# Mutating a nanobody against a DUF488 protein

The target is a DUF488 domain-containing protein from Desulfobacterales.

Target sequence: MLYSIGYQNLKNIETLQDILKEKGIKILLDIRSRPYGRKSSFNKKILETSLPTAGIDYNWAGKTLGGFSEIQEEDIKKLAVWQKGRIACLMCMETDPDRCHRKNEIARRLKKYGVSVNHIEHA

Starting nanobody, numbered sequentially rather than by an antibody scheme: QVQLVESGGGLVQAGGSLRLSCAASGFTFSFETMRWYRQAPGKEREWVAAIGAIFGSTYYADSVKGRFTISRDNAKNTVYLQMNSLKPEDTAVYYCNVRDTGAYSTNRTYWGQGTQVTVSA

All structures and outcomes here are computed predictions, not measurements.

## 1. F31Y

The starting nanobody is the first reference. Its CDR1 residue F31 rests against target W82 and R86, and its backbone hydrogen-bonds to W82. What does F31Y do?

Predicted binding is unchanged, so the reference stays. Tyrosine makes the same contacts, and its added hydroxyl appears to contribute little.

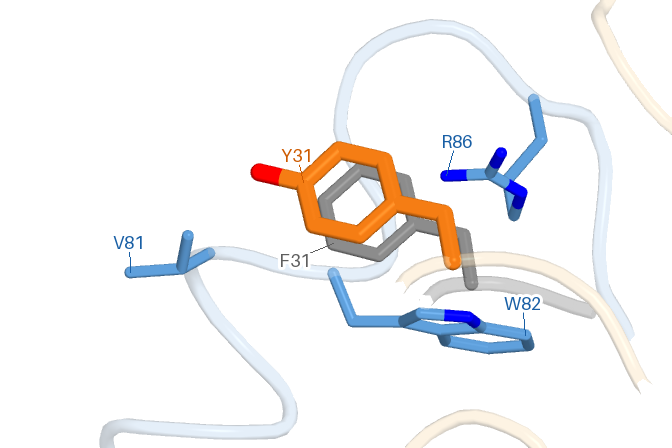
F31Y beside target V81, W82 and R86, with the old side chain gray, the new one orange and target residues blue. Only one of the repeated predictions is pictured each time, with dashes for its possible hydrogen bonds; the text follows the consensus of the predictions, so the two can differ.

## 2. G102E and A103M

In CDR3, G102 grazes target K26, G85 and R86, while A103 lies against R86 and shares a backbone hydrogen bond with G85. How do G102E and A103M fare together?

The modelled interaction gets stronger, and this mutant becomes the reference. M103 keeps the bond and extends its packing to target G85 and I87, whereas E102 makes only marginal contact. Binder N107 shifts from target G55 to K26. Methionine's longer nonpolar side chain plausibly helps, but neither mutation is tested alone.

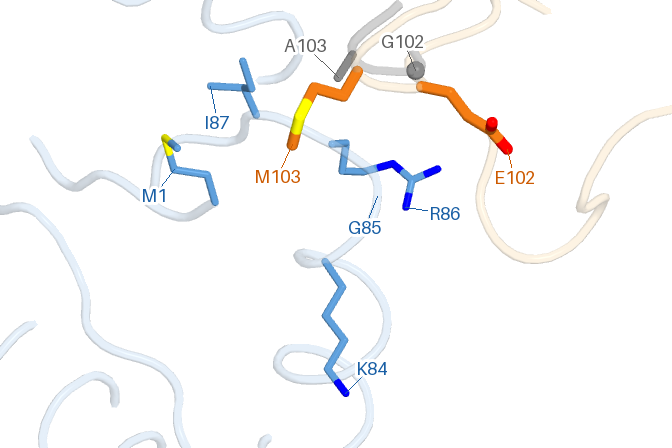
G102E and A103M near target G85, R86 and I87.

## 3. E102D and N107E

CDR3 residue E102 brushes target G85 and R86, and N107 leans on target K26. What follows from E102D with N107E?

Predicted affinity decreases, and both are discarded. D102 remains peripheral, and E107 has no stable partner, although binder T101 gains contact with target I27. Losing the K26 contact may matter: a glutamate near a lysine does not guarantee a salt bridge.

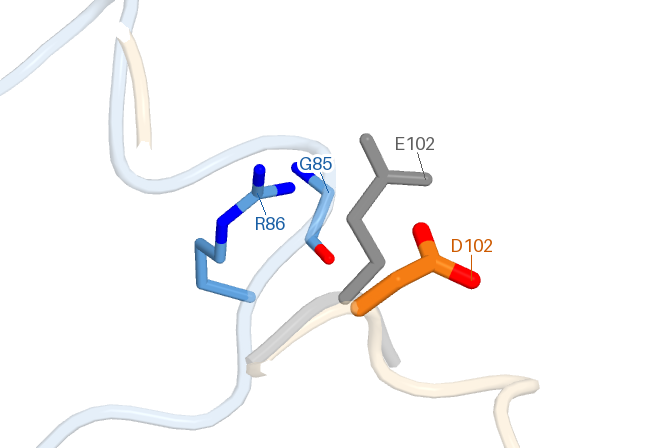
E102D beside target G85 and R86.

## 4. E32D and I54G

E32 in CDR1 forms a salt bridge with target R86, and I54 in CDR2 sits against target W82. What happens with E32D and I54G?

Predicted binding is sharply reduced, and the reference stands. The mutant cannot be placed reliably on the target, so its contacts are unknown. Aspartate has a shorter reach and glycine offers no hydrophobic side chain; either could be responsible.

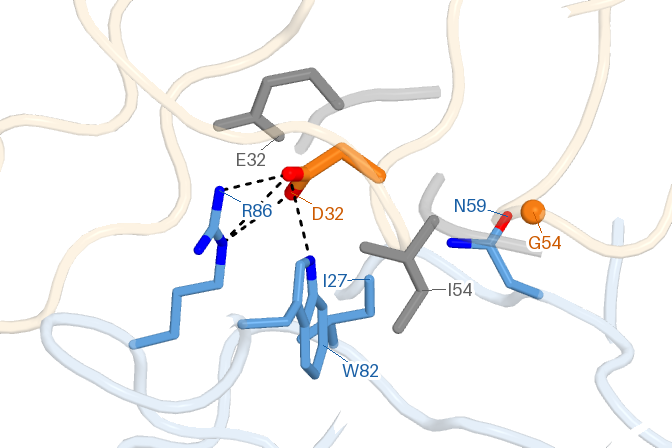
E32D and I54G with target I27, N59, W82 and R86.

## 5. F31A

The ring of binder F31 still lies against target W82 and R86. How does F31A compare?

The predicted effect is neutral, and F31 stays. Alanine gives up the packing but preserves the backbone hydrogen bond to W82, suggesting that the ring is dispensable in this reference.

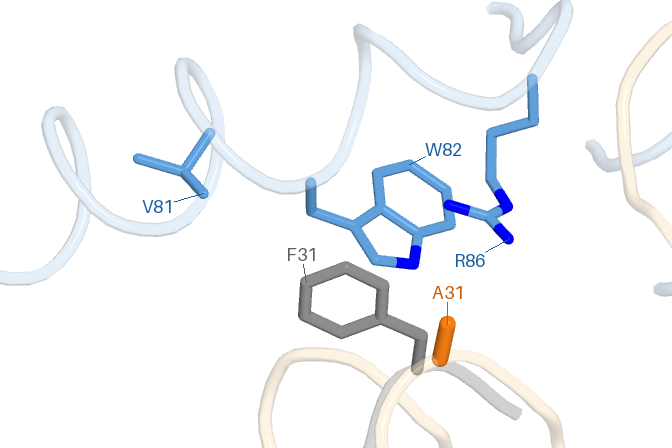
F31A beside target V81, W82 and R86.

## 6. S57W and N107M

S57 in CDR2 hydrogen-bonds to the backbone of target W60, and binder N107 touches target K26. What do S57W and N107M bring?

The modelled interaction gets weaker, so neither is kept. W57 trades the hydrogen bond for packing against target W60 and K63, while M107 still meets K26. Binder Y59 loses its packing with W60, and binder T101 gains target I27 but loses a hydrogen bond to target R86. The bulky tryptophan may unsettle its neighbours, though its effect is not isolated.

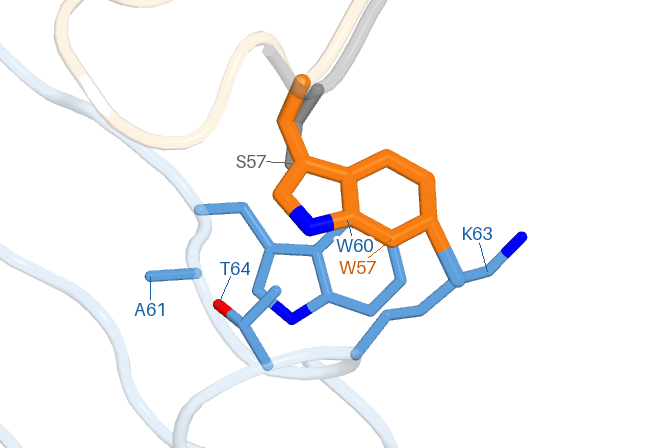
S57W near target W60, A61, K63 and T64.

## 7. F31Y and T106P

Binder F31 contacts target W82 and R86, whereas T106 in CDR3 has no lasting target contact. What is the effect of F31Y with T106P?

Predicted binding is improved, giving a new reference. Y31 retains the old contacts, and P106 only skims target K26. The backbones of binder E102 and S105 now hydrogen-bond to K26, although binder E32 approaches the like-charged target D57. Since F31Y alone is neutral in the starting design, proline may be helping by shaping the loop, but it is not tested separately.

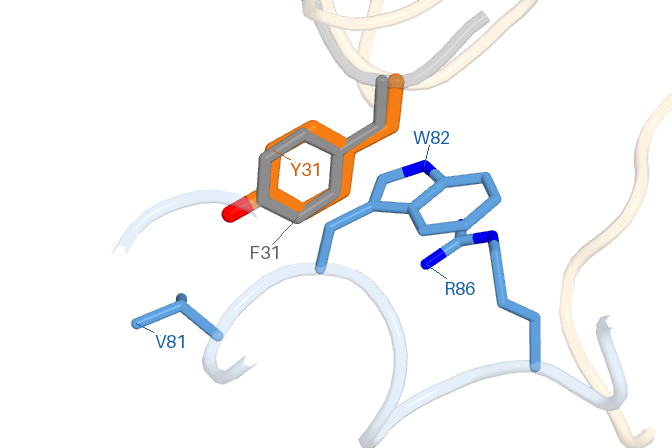
F31Y with target V81, W82 and R86.

## 8. M103P

Binder M103 covers target G85, R86 and I87 and forms a backbone hydrogen bond with G85. How does M103P fare?

Predicted affinity increases, and the mutation joins the reference. Proline, which has no backbone NH, loses the G85 bond but still rests on R86 and I87. Binder Y31 now reaches G85, and binder I54 meets target L29 and L79. Binder A53 and S57 lose their hydrogen bonds, while E32 is no longer close to target D57. A stiffer loop, better hydrophobic packing and less repulsion may outweigh the lost bonds.

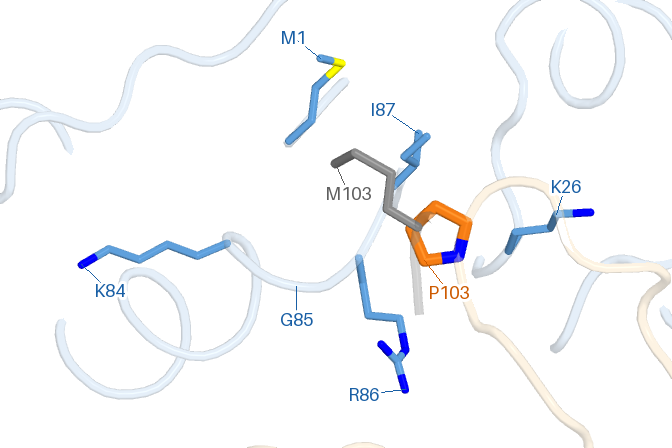
M103P near target K26, G85, R86 and I87.

## 9. N107G

In the current reference, binder N107 lies against target G55 and hydrogen-bonds to its backbone. What does N107G do?

The predicted effect is positive, and this mutant becomes the reference. G107 makes only glancing contact with target K26 and G55, while binder R35 gains a hydrogen bond to the backbone of target Y58. The local contacts do not explain the gain; perhaps removing the side chain lets the nanobody settle differently.

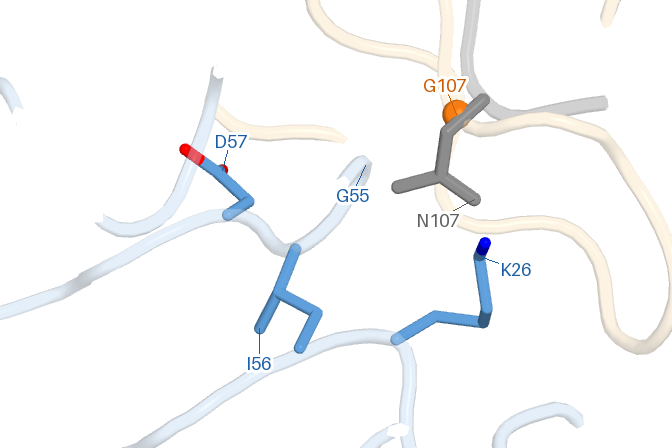
N107G beside target K26, G55, I56 and D57.

## 10. Y31R and T101Y

Binder Y31 rests on target W82, G85 and R86. T101 in CDR3 fits against target I27 and D57 and hydrogen-bonds to R86. What comes of Y31R with T101Y?

The modelled interaction gets much weaker, and both are dropped. R31 hydrogen-bonds to the backbones of target W82 and K84 but brings positive charge close to R86. Y101 spreads over target K26, I27, I56 and D57 without bonding to R86. Repulsion and the loss of threonine's bonds are both plausible causes.

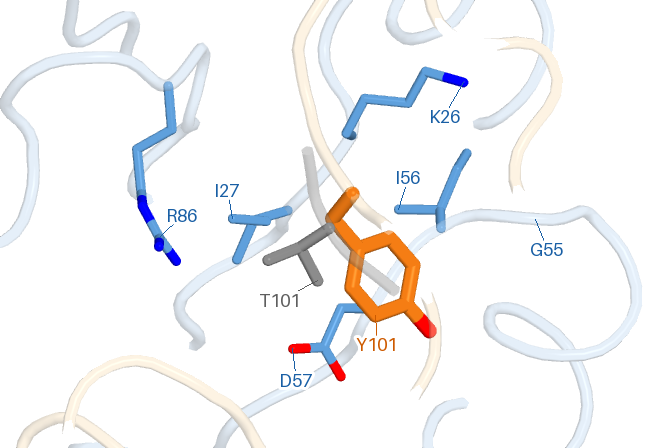
T101Y among target K26, I27, I56, D57 and R86.

## 11. Y31W

Binder Y31 again starts against target W82, G85 and R86. How does Y31W compare?

Predicted binding is reduced, so tyrosine stays. W31 keeps the backbone bond to W82 and contact with G85 and R86, but no longer packs against W82. Alanine loses that packing without penalty in an earlier reference, so tryptophan's bulk may be the better explanation.

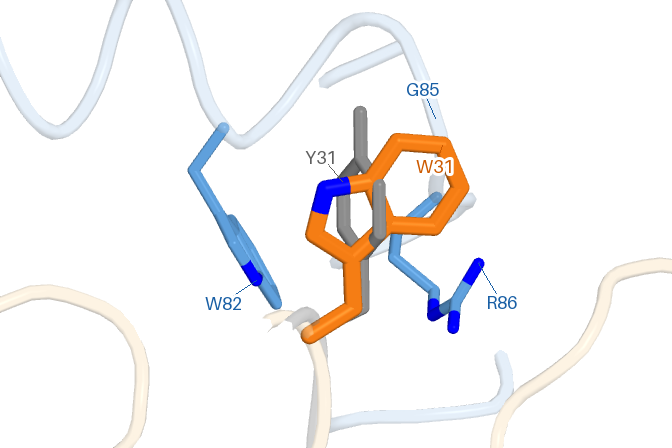
Y31W beside target W82, G85 and R86.

## 12. Y31T and T101A

Binder Y31 and T101 both engage target R86, the former also touching W82 and G85, the latter I27 and D57. What happens with Y31T and T101A?

Predicted affinity decreases steeply, and the reference holds. No dependable bound structure emerges. Because position 31 tolerates alanine in mutant 5, suspicion falls on losing T101's hydroxyl and packing, though the pair cannot settle this.

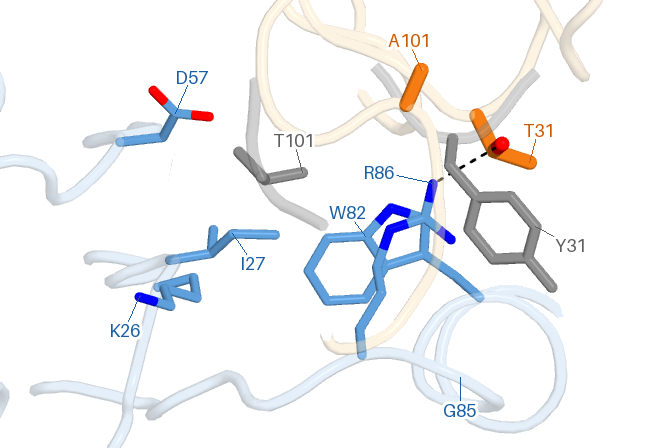
Y31T and T101A with target I27, D57, W82 and R86.

## 13. F55L

F55 in CDR2 nestles among target helix residues T64, L65, D75 and K78. What is the effect of F55L?

The predicted effect is strongly negative, and F55 is retained. The mutant's position on the target is uncertain. Leucine is also hydrophobic, so this site seems to need the size or flat shape of the aromatic ring.

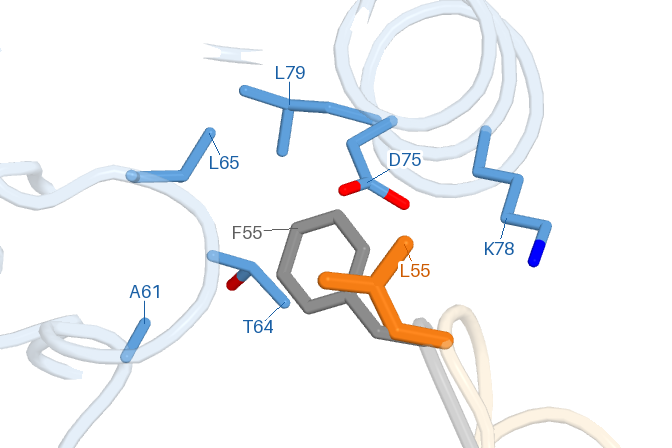
F55L laid onto the reference's pose, near target T64, L65, D75 and K78.

## 14. T33R and F55A

T33 in CDR1 hydrogen-bonds to target N59, and binder F55 occupies the same helical site. How do T33R and F55A fare?

Predicted binding is greatly reduced, and neither is adopted. There is no trustworthy complex to inspect. Given F55L, removing the ring could suffice, which leaves the effect of T33R unknown.

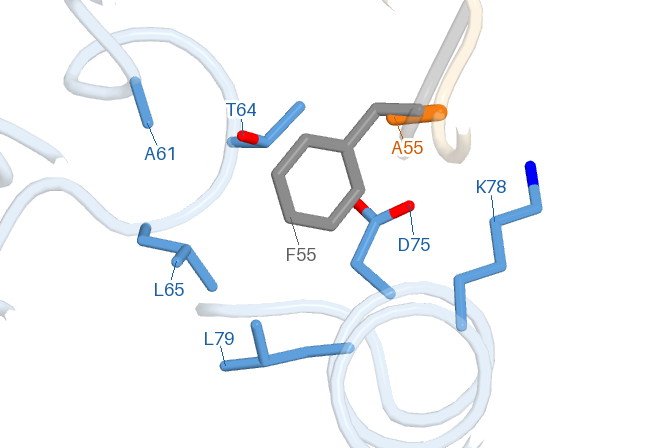
F55A superimposed on the reference's pose, with target T64, L65, D75 and K78.

## 15. E32M and Y59L

Binder E32 pairs with target R86. Y59 in CDR2 lies against target W60 and K63 and hydrogen-bonds to the W60 backbone. What do E32M and Y59L do?

The modelled interaction gets far weaker, leaving the reference in place. M32 cannot form the salt bridge, and L59 touches target K44 and W60 without a hydrogen bond. Binder T101 also loses its bonds to R86. These polar losses probably outweigh a new salt bridge between binder R35 and target E48, but each mutation's share is unclear.

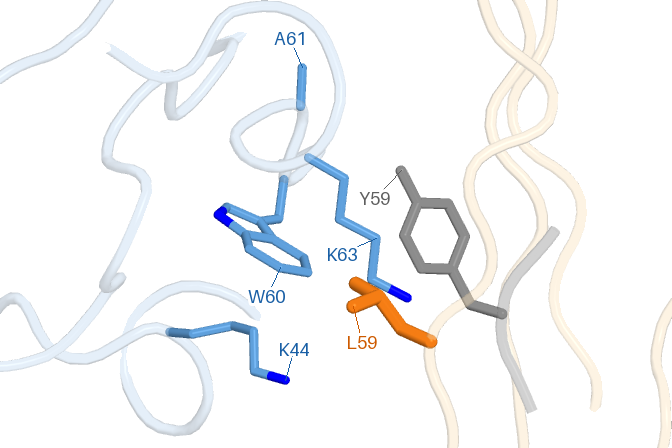
Y59L near target K44, W60, A61 and K63.

## 16. T28S and F55A

T28 in CDR1 scarcely reaches target R86, while binder F55 contacts target T64, L65, D75 and K78. What follows from T28S with F55A?

Predicted affinity decreases markedly, and both are set aside. The binding arrangement is unresolved. T28S is a mild change at the periphery, so the missing ring is the likelier cause.

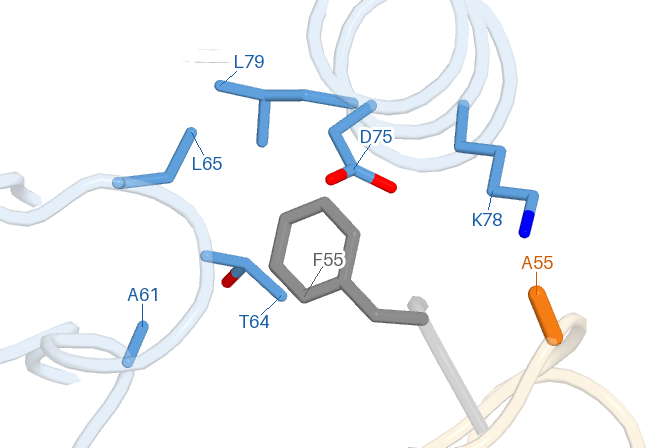
F55A overlaid on the reference's pose, beside target T64, L65, D75 and K78.

## 17. S105N

S105 in CDR3 hydrogen-bonds through its backbone to target K26. What does S105N do?

Predicted binding is essentially unchanged, and serine stays. Asparagine makes the same backbone bond, which probably explains why the swap matters little.

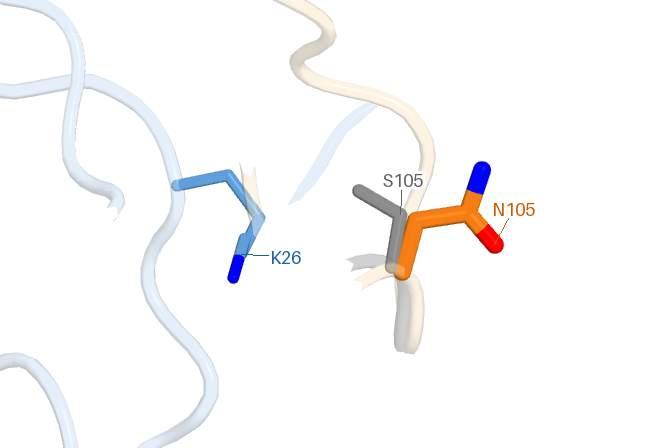
S105N beside target K26.

## What this target wants from a binder

The best design is mutant 9, carrying F31Y, G102E, A103P, T106P and N107G. Its predicted binding is greatly improved over the start.

Final sequence: QVQLVESGGGLVQAGGSLRLSCAASGFTFSYETMRWYRQAPGKEREWVAAIGAIFGSTYYADSVKGRFTISRDNAKNTVYLQMNSLKPEDTAVYYCNVRDTEPYSPGRTYWGQGTQVTVSA

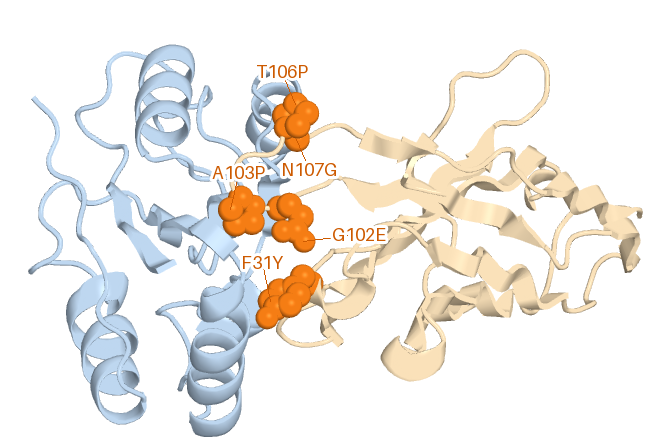
The final complex, with the target pale blue, the binder pale orange and side chains that differ from the start as orange spheres.

The predictions favor phenylalanine at binder position 55, against the target's helices, with hydrophobic I54 beside it meeting target L29, K78, L79 and W82. Around target R86, they favor acidic E32 and small, hydroxyl-bearing T101, and binder E102 adds a salt bridge in the final model. Along the target strand from D57 to W60, binder R35 and R99 offer positive charge to D57, while binder T33 and Y59 hydrogen-bond to N59 and W60. Of these positions, only 55 is tested alone; the rest are supported by paired mutations or modelled contacts.

In CDR3, the predictions favor proline at 103, glycine at 107 and probably proline at 106, suggesting that loop shape matters alongside direct contact. Position 31 accepts tyrosine, phenylalanine or, in an earlier reference, alanine, each keeping the backbone bond to target W82.

The predictions argue against shrinking F55 or placing tryptophan at 31. Less certainly, they also disfavor stripping the side chain from I54, adding bulk at 57, replacing E32, Y59 or T101, and bringing positive charge close to target R86.